# Nanobody design against a Nitrosopumilus ATP-grasp protein

The site on this ATP-grasp domain-containing protein from Nitrosopumilus sp. mixes hydrophobic strand residues with charged side chains and polar loops. A binder must cover the nonpolar surface without stranding polar groups away from water. The structures and effects described here are computed, with each predicted complex assessed at its interface, and none is measured.

Target: MITGSEEVILGIKRDPSFGPVLMFGLGGIYVEIFKDISFGVAPLSYKEARKMIEKTSAYRILKGSRGRAPRDIDKIVDSLIRLGQLAIDYPQIQELDINPLFVLDEGQGSIIGDARMLLKN

Starting nanobody (VHH): QVKLQESGGGLVQPGGSLRLSCASSVPVNSSFIMGWYRQAPGKQRELVAGILSPDDIKYADSVKGRFTISRDDAKNTVFLQMNSLTTEDTAVYYCNAKVAYRFDLESYWGQGTQVTVSS

Folding the sequences together gives this model.
Amino acid sequence: MITGSEEVILGIKRDPSFGPVLMFGLGGIYVEIFKDISFGVAPLSYKEARKMIEKTSAYRILKGSRGRAPRDIDKIVDSLIRLGQLAIDYPQIQELDINPLFVLDEGQGSIIGDARMLLKN
Amino acid sequence: QVKLQESGGGLVQPGGSLRLSCASSVPVNSSFIMGWYRQAPGKQRELVAGILSPDDIKYADSVKGRFTISRDDAKNTVFLQMNSLTTEDTAVYYCNAKVAYRFDLESYWGQGTQVTVSS
Repeated sequence: MITGSEEVILGIKRDPSFGPVLMFGLGGIYVEIFKDISFGVAPLSYKEARKMIEKTSAYRILKGSRGRAPRDIDKIVDSLIRLGQLAIDYPQIQELDINPLFVLDEGQGSIIGDARMLLKN
Repeated sequence: QVKLQESGGGLVQPGGSLRLSCASSVPVNSSFIMGWYRQAPGKQRELVAGILSPDDIKYADSVKGRFTISRDDAKNTVFLQMNSLTTEDTAVYYCNAKVAYRFDLESYWGQGTQVTVSS
């Protein structure tokens, strides 16, 4: 665990009907409890990626609370957009997830804890 | 486990309208991608309309402007309004829910409802 961060999950799963579907939600132990995941279809605009974050319960935590600075939501937005473009550029990617992504304070970026990729043969 | 039940199919004349409903056994929320698919005899099942969010709706080219998908999460129901029907719309229509769990999408299908467009 990285002190002073929040854990989120970013994912891509290629759907036969929708193409590359991005997924975003809280990571860590909260995954089983909240089941609060949002969707987007690549390519994502800034506005679309931000809406993916804002409509989850993660946003309440990420934007900060009394005595705690907001986390780097803009880095998450950038990561979602780049993952979407990656899926477009590499059709062989069937699944990709970053679990967890450790989101630091605003302006401080993020740290990838683990990443997994499944390619189509 | 998600169970889906379609209703509203039937026989209709060309140019007519039908409204399909899909009831979900569990609450439908933002973690659900709801969709309608159809399968005509001898053809593969194809997406008709999908709704990922209120702002992100997809339609097959063949139904754009004629069909409208909507969802009422308070009623756990997804609708497909089908207008200006033609014989090419004859098929079994299936409701589909893709449910996100962590970073996986699990698909659940209804049993289907027959739509027949015939003069």

Numbering runs sequentially along each chain, not by an antibody scheme. Each round modifies the baseline, the best design up to that point.

Round 1. Valine in place of Tyr101, in CDR3, leaves the predicted stability about the same. Neither side chain keeps a consistent hold on the target, so removing the ring appears to cost little. Tyrosine stays.

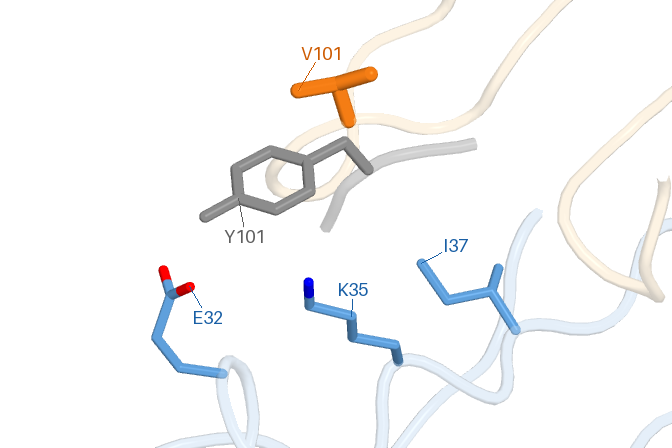
Valine in place of Tyr101 near target Glu32, Lys35 and Ile37, with the old side chain gray, the new one orange and target residues blue. Here and below, any dashes link polar atoms that lie close in one sampled model; the text follows the consensus of the predictions, so the two can differ.

Round 2. Glutamine in place of Leu105, in CDR3, is strongly disfavored by the calculation. Leucine lies against target Lys13, Met23 and Phe39, whereas glutamine keeps only Lys13, and the binder's framework and CDR2 also lose some contacts. A polar amide is probably a poor partner for the methionine and phenylalanine. Leucine is retained.

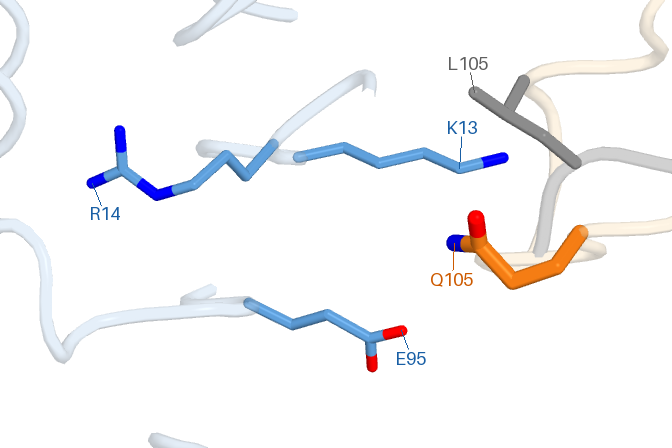
Glutamine in place of Leu105 near target Lys13, Arg14 and Glu95, with the old binder overlaid on the new pose.

Round 3. Valine in place of Ile33 (CDR1) and tryptophan in place of Phe103 (CDR3) make no appreciable difference to the calculation. Valine preserves the contacts with target Phe18 and Phe39. Where phenylalanine meets target Ile9 and Asn99, tryptophan reaches Ile9, Leu10, Met23, Phe24 and Ile37, with a hydrogen bond to Asp97 and a backbone one to Lys13. However, the binder moves and its Ser31 loses a hydrogen bond to target Lys35, which may offset the gains. Neither substitution is kept.

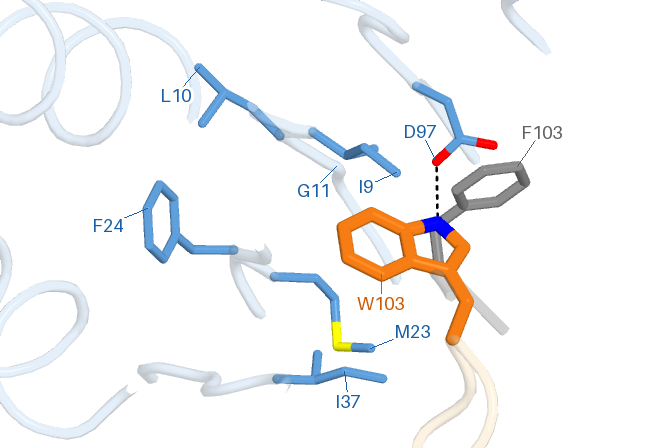
Tryptophan in place of Phe103 among target Ile9, Leu10, Met23, Phe24, Ile37 and Asp97.

Round 4. Glutamate in place of Lys98 and glutamine in place of Leu105, both in CDR3, are predicted to destabilize the complex severely. The binder can no longer be placed reliably. In the baseline, its Lys98 rests against target Phe18 and forms a salt bridge with Asp15, which glutamate would be expected to repel. Since Gln105 is very costly alone, the glutamate's share is unknown. Both are dropped.

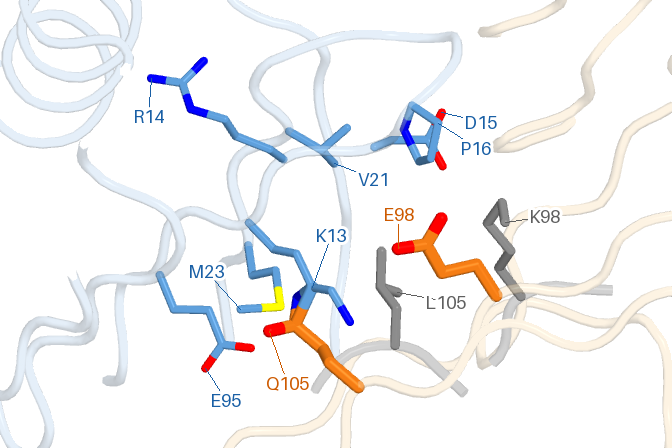
Glutamate in place of Lys98 and glutamine in place of Leu105, with target Lys13, Asp15, Met23 and Glu95.

Round 5. With tyrosine in place of both Ser31 (CDR1) and Phe103 (CDR3), the prediction is essentially unchanged. The serine's hydrogen bonds to the target backbone at Lys35 and Ile37 disappear. Binder Tyr103 meets target Ile9, Met23 and Val31 and makes a backbone hydrogen bond to Lys13. The binder also resettles, bringing its Phe32 against target Val21, Phe39 and Gly40. Gains and losses seem to cancel, and the baseline stands.

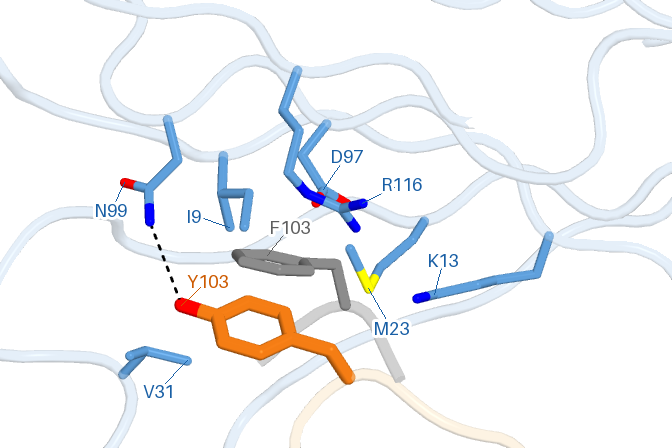
Tyrosine in place of Phe103, with target Ile9, Lys13, Met23, Val31 and Asn99.

Round 6. Arginine in place of Lys58 (CDR2) and methionine in place of Phe103 (CDR3) are favored by the calculation. Arginine keeps the lysine's contacts with target Phe18 and Val41. Methionine retains target Ile9 and exchanges Asn99 for Leu10 and Asp97, while binder Leu52 loses touch with Val41. A flexible chain may fit these strands better than a ring, but neither substitution is tested alone. Both enter the baseline.

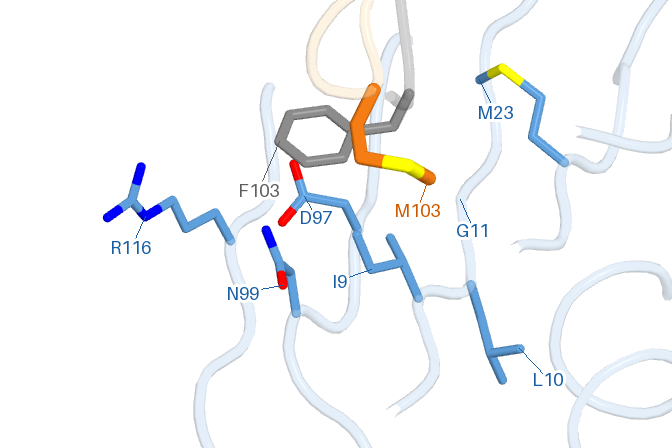
Methionine in place of Phe103, with target Ile9, Leu10, Asp97 and Asn99.

Round 7. Valine in place of Phe32, in CDR1, is neutral in the calculation. Both residues only graze target Phe39, suggesting that the ring contributes little in this pose. The substitution is not adopted.

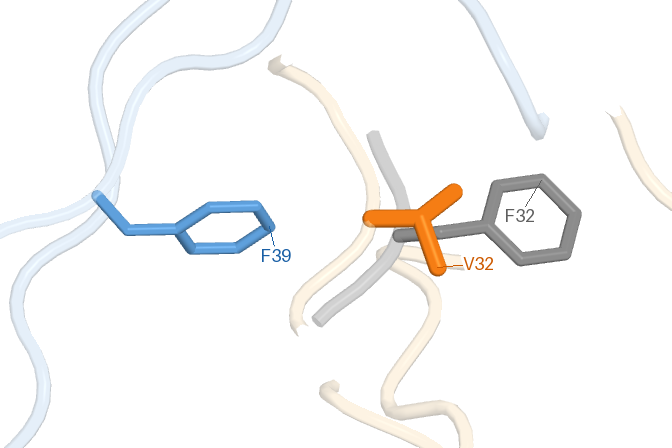
Valine in place of Phe32 beside target Phe39.

Round 8. Leucine in place of Phe32 (CDR1) and tryptophan in place of Arg102 (CDR3) are predicted to destabilize the complex. Leucine remains as peripheral as the phenylalanine. In this baseline the arginine forms a salt bridge with target Glu32, and tryptophan merely leans against that residue. A bulky ring beside a carboxylate is a plausible liability, though the pairing leaves the cause open. Both are discarded.

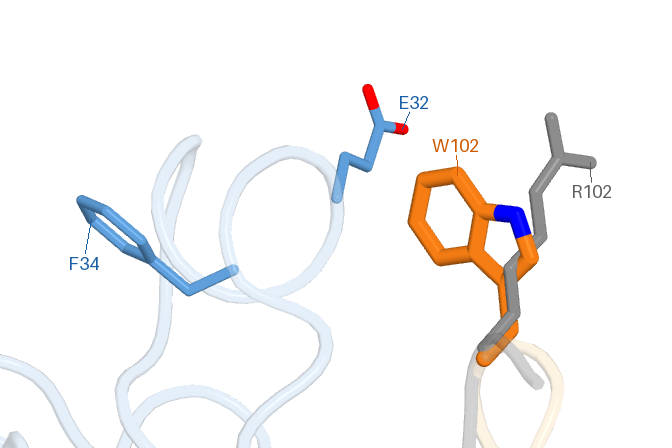
Tryptophan in place of Arg102 near target Glu32 and Phe34.

Round 9. The calculation disfavors tryptophan in place of Arg58 (CDR2) together with leucine in place of Lys98 (CDR3). Tryptophan still covers target Phe18 and Val41. Leucine still touches target Asp15 and Phe18 but cannot form the salt bridge, which may leave the aspartate covered without a countercharge. Binder Leu52 also loses target Phe18, and binder Ser53 its hydrogen bond to Lys55, so there are several possible causes. The baseline is unchanged.

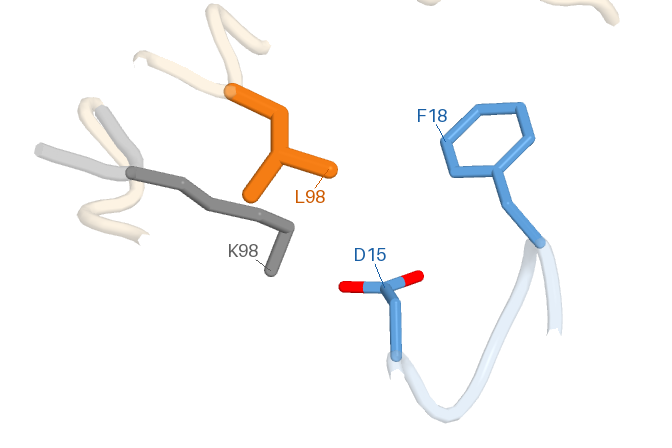
Leucine in place of Lys98, with target Asp15 and Phe18.

Round 10. Glycine in place of Arg102, in CDR3, is predicted to stabilize the complex. The salt bridge to target Glu32 is gone, and glycine only brushes that area. Binder Met103, however, gains a backbone hydrogen bond to target Lys13, and binder Asp104 no longer sits close to the like-charged Glu95. Glycine may let the loop settle more comfortably, outweighing both the ion pair and a lost hydrogen bond from binder Tyr37 to target Ser17. It is carried forward.

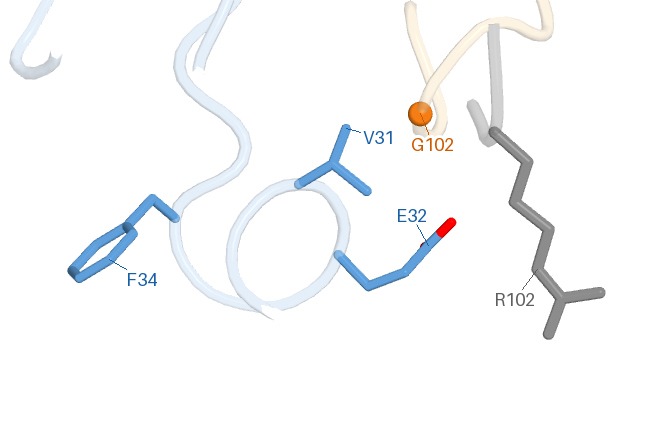
Glycine in place of Arg102 near target Val31, Glu32 and Phe34.

Round 11. Isoleucine in place of Ser30 (CDR1) and leucine in place of Met103 (CDR3) are favored by the calculation. Serine only skims the target, while isoleucine nestles against Ile37, Ser38, Lys55 and Thr56. Leucine keeps the methionine's contacts with target Ile9, Gly11 and Asp97, preserves the backbone bond to Lys13, and adds Leu10. Both plausibly bury more nonpolar surface, although their contributions cannot be separated. The pair joins the baseline.

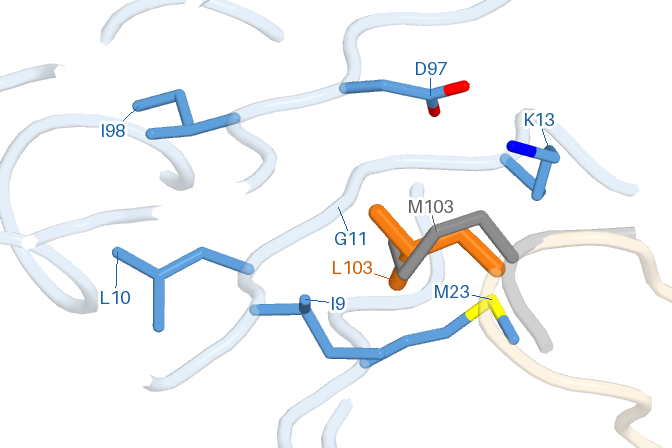
Leucine in place of Met103, with target Ile9, Leu10, Gly11, Lys13 and Asp97.

Round 12. Methionine in place of Ile33 (CDR1) and glutamate in place of Leu52 (CDR2) are heavily disfavored by the calculation. No dependable binding arrangement emerges. Both original residues touch target Phe18, and the isoleucine also touches Phe39. A carboxylate against this aromatic patch would be costly to desolvate, but methionine may fit poorly too. Neither is kept.

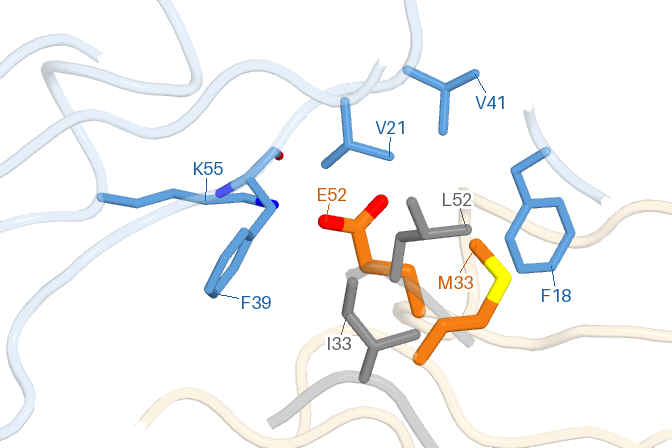
Methionine in place of Ile33 and glutamate in place of Leu52, with target Phe18, Val21, Phe39 and Val41.

Round 13. Proline in place of Gly50, in CDR2, is predicted to destabilize the complex sharply. Glycine has only a glancing contact with target Phe18, while proline presses against both Ser17 and Phe18. The added contacts do not explain the loss. Proline may strain the binder's strand or crowd the target loop. Glycine remains.

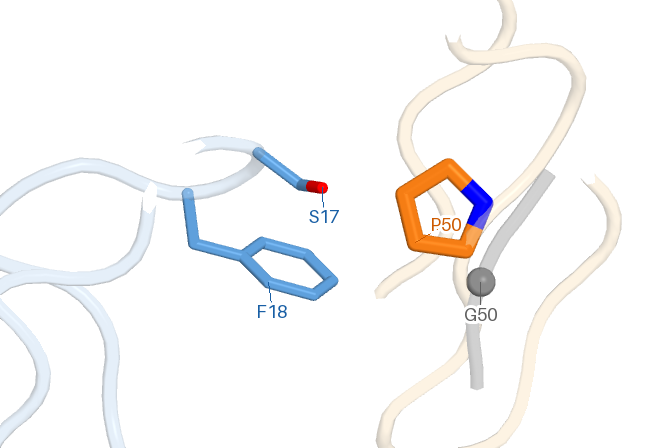
Proline in place of Gly50 beside target Ser17 and Phe18.

Round 14. Phenylalanine in place of Ile30 (CDR1) and arginine in place of Leu103 (CDR3) are strongly disfavored by the calculation. The ring fails to reproduce the isoleucine's fit, only grazing target Ile37 and Phe39. Arginine gains a salt bridge with target Asp97 and a hydrogen bond to the Asn99 backbone, but gives up Leu10, Gly11 and the bond to Lys13. It also approaches the positive charge of target Arg116. Either substitution could be responsible, and both are dropped.

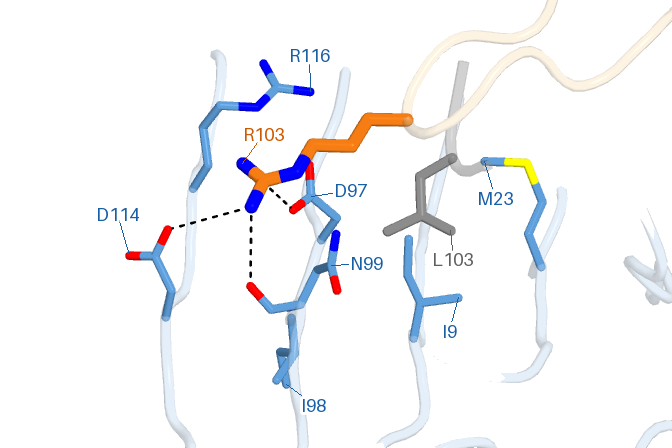
Arginine in place of Leu103, with target Ile9, Asp97, Asn99 and Arg116.

Round 15. Valine in place of both Ser31 (CDR1) and Arg58 (CDR2) brings a large predicted destabilization. Without the serine hydroxyl, hydrogen bonds to the target backbone at Lys35, Asp36 and Ile37 vanish, and binder Ile30 and Ile33 lose part of their contacts. The shorter residue at binder position 58 keeps target Phe18 but trades Val41 for Ser17. CDR1 appears to lose its anchoring, though both changes may contribute. The baseline stands.

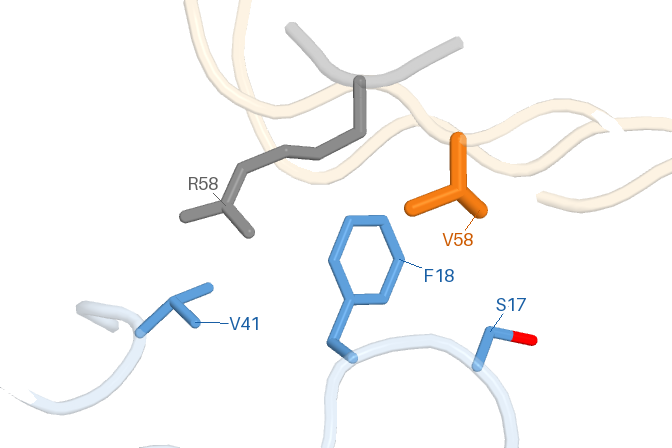
Valine in place of Arg58, with target Ser17, Phe18 and Val41.

Round 16. The calculation strongly disfavors alanine in place of Ser31 (CDR1) combined with valine in place of Leu105 (CDR3). Alanine cannot make the serine's hydrogen bonds, and valine reaches target Lys13 and Met23 but not Phe39. The binder shifts, pulling its Ile30 from target Ser38 and Lys55 and its Ile33 from Phe39. Lost anchoring and a shorter side chain may both matter. Neither substitution is adopted.

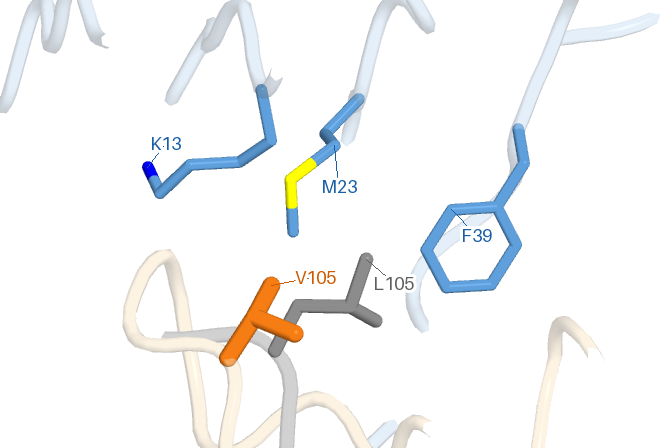
Valine in place of Leu105, with target Lys13, Met23 and Phe39.

Round 17. Glutamine in place of Asn29 (CDR1) and leucine in place of Ala100 (CDR3) are predicted to destabilize the complex greatly. The asparagine's faint contact with target Lys35 disappears. Alanine sits against target Ile37 and Phe39, whereas leucine meets Met23 and Ile37, and binder Ser31 loses its bonds to Lys35 and Ile37. The larger leucine may wedge the surfaces apart, though it is not tested alone. Both are rejected.

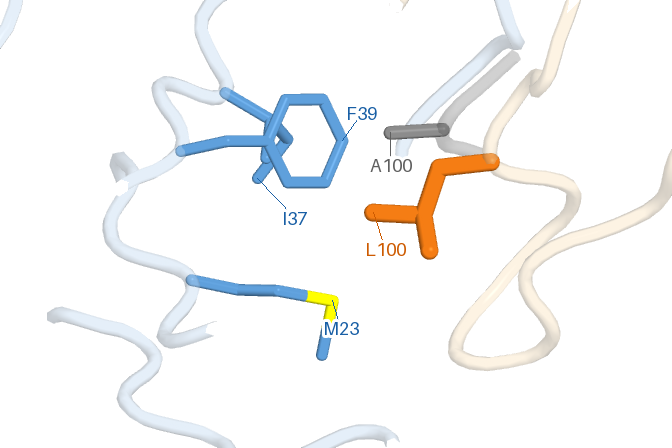
Leucine in place of Ala100, with target Met23, Ile37 and Phe39.

The best design is the round 11 baseline, strongly favored over the start and with a confidently predicted interface. It carries isoleucine in place of Ser30, arginine in place of Lys58, glycine in place of Arg102 and leucine in place of Phe103.

Final nanobody: QVKLQESGGGLVQPGGSLRLSCASSVPVNISFIMGWYRQAPGKQRELVAGILSPDDIRYADSVKGRFTISRDDAKNTVFLQMNSLTTEDTAVYYCNAKVAYGLDLESYWGQGTQVTVSS

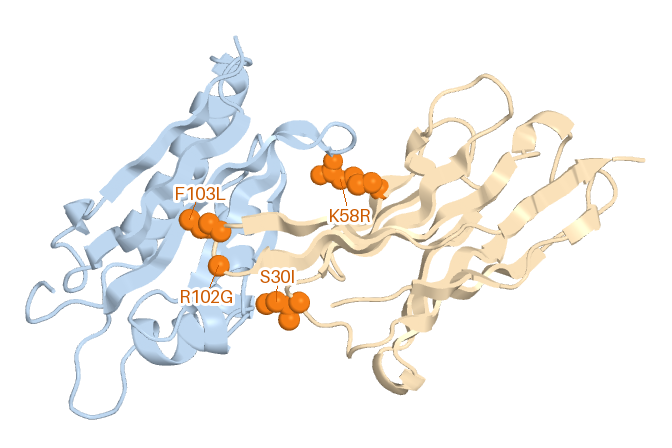
The final complex, with the target pale blue, the binder pale orange and side chains that differ from the start as orange spheres.

For this target, the predictions favor aliphatic side chains over the hydrophobic surface: binder Leu105 at target Met23 and Phe39, Leu103 at Ile9 and Leu10, and Ile30 between Ile37 and Thr56. Target Phe18 is surrounded by binder Ile33, Leu47, Leu52 and the long side chains of Arg58 and Lys98. The favored design holds its polar partners through binder Lys98 to target Asp15, Asp55 to Lys51, Ser53 to Lys55, and Ser31 to the backbone of Lys35 through Ile37. Losing that last serine is tolerated only alongside Tyr103 in an altered pose. Small residues appear to suit binder positions 50, 100 and 102, while positions 32 and 101 accept valine with little effect.

The clearest things to avoid are a polar amide at binder position 105 and proline at 50. Paired substitutions argue, less directly, against acids at 52 or 98, loss of the positive charge at 98, arginine at 103, and added bulk at 30, 100 or 102. Throughout, the predictions favor a close fit that preserves neighboring interactions, and an extra contact or salt bridge does not guarantee a gain.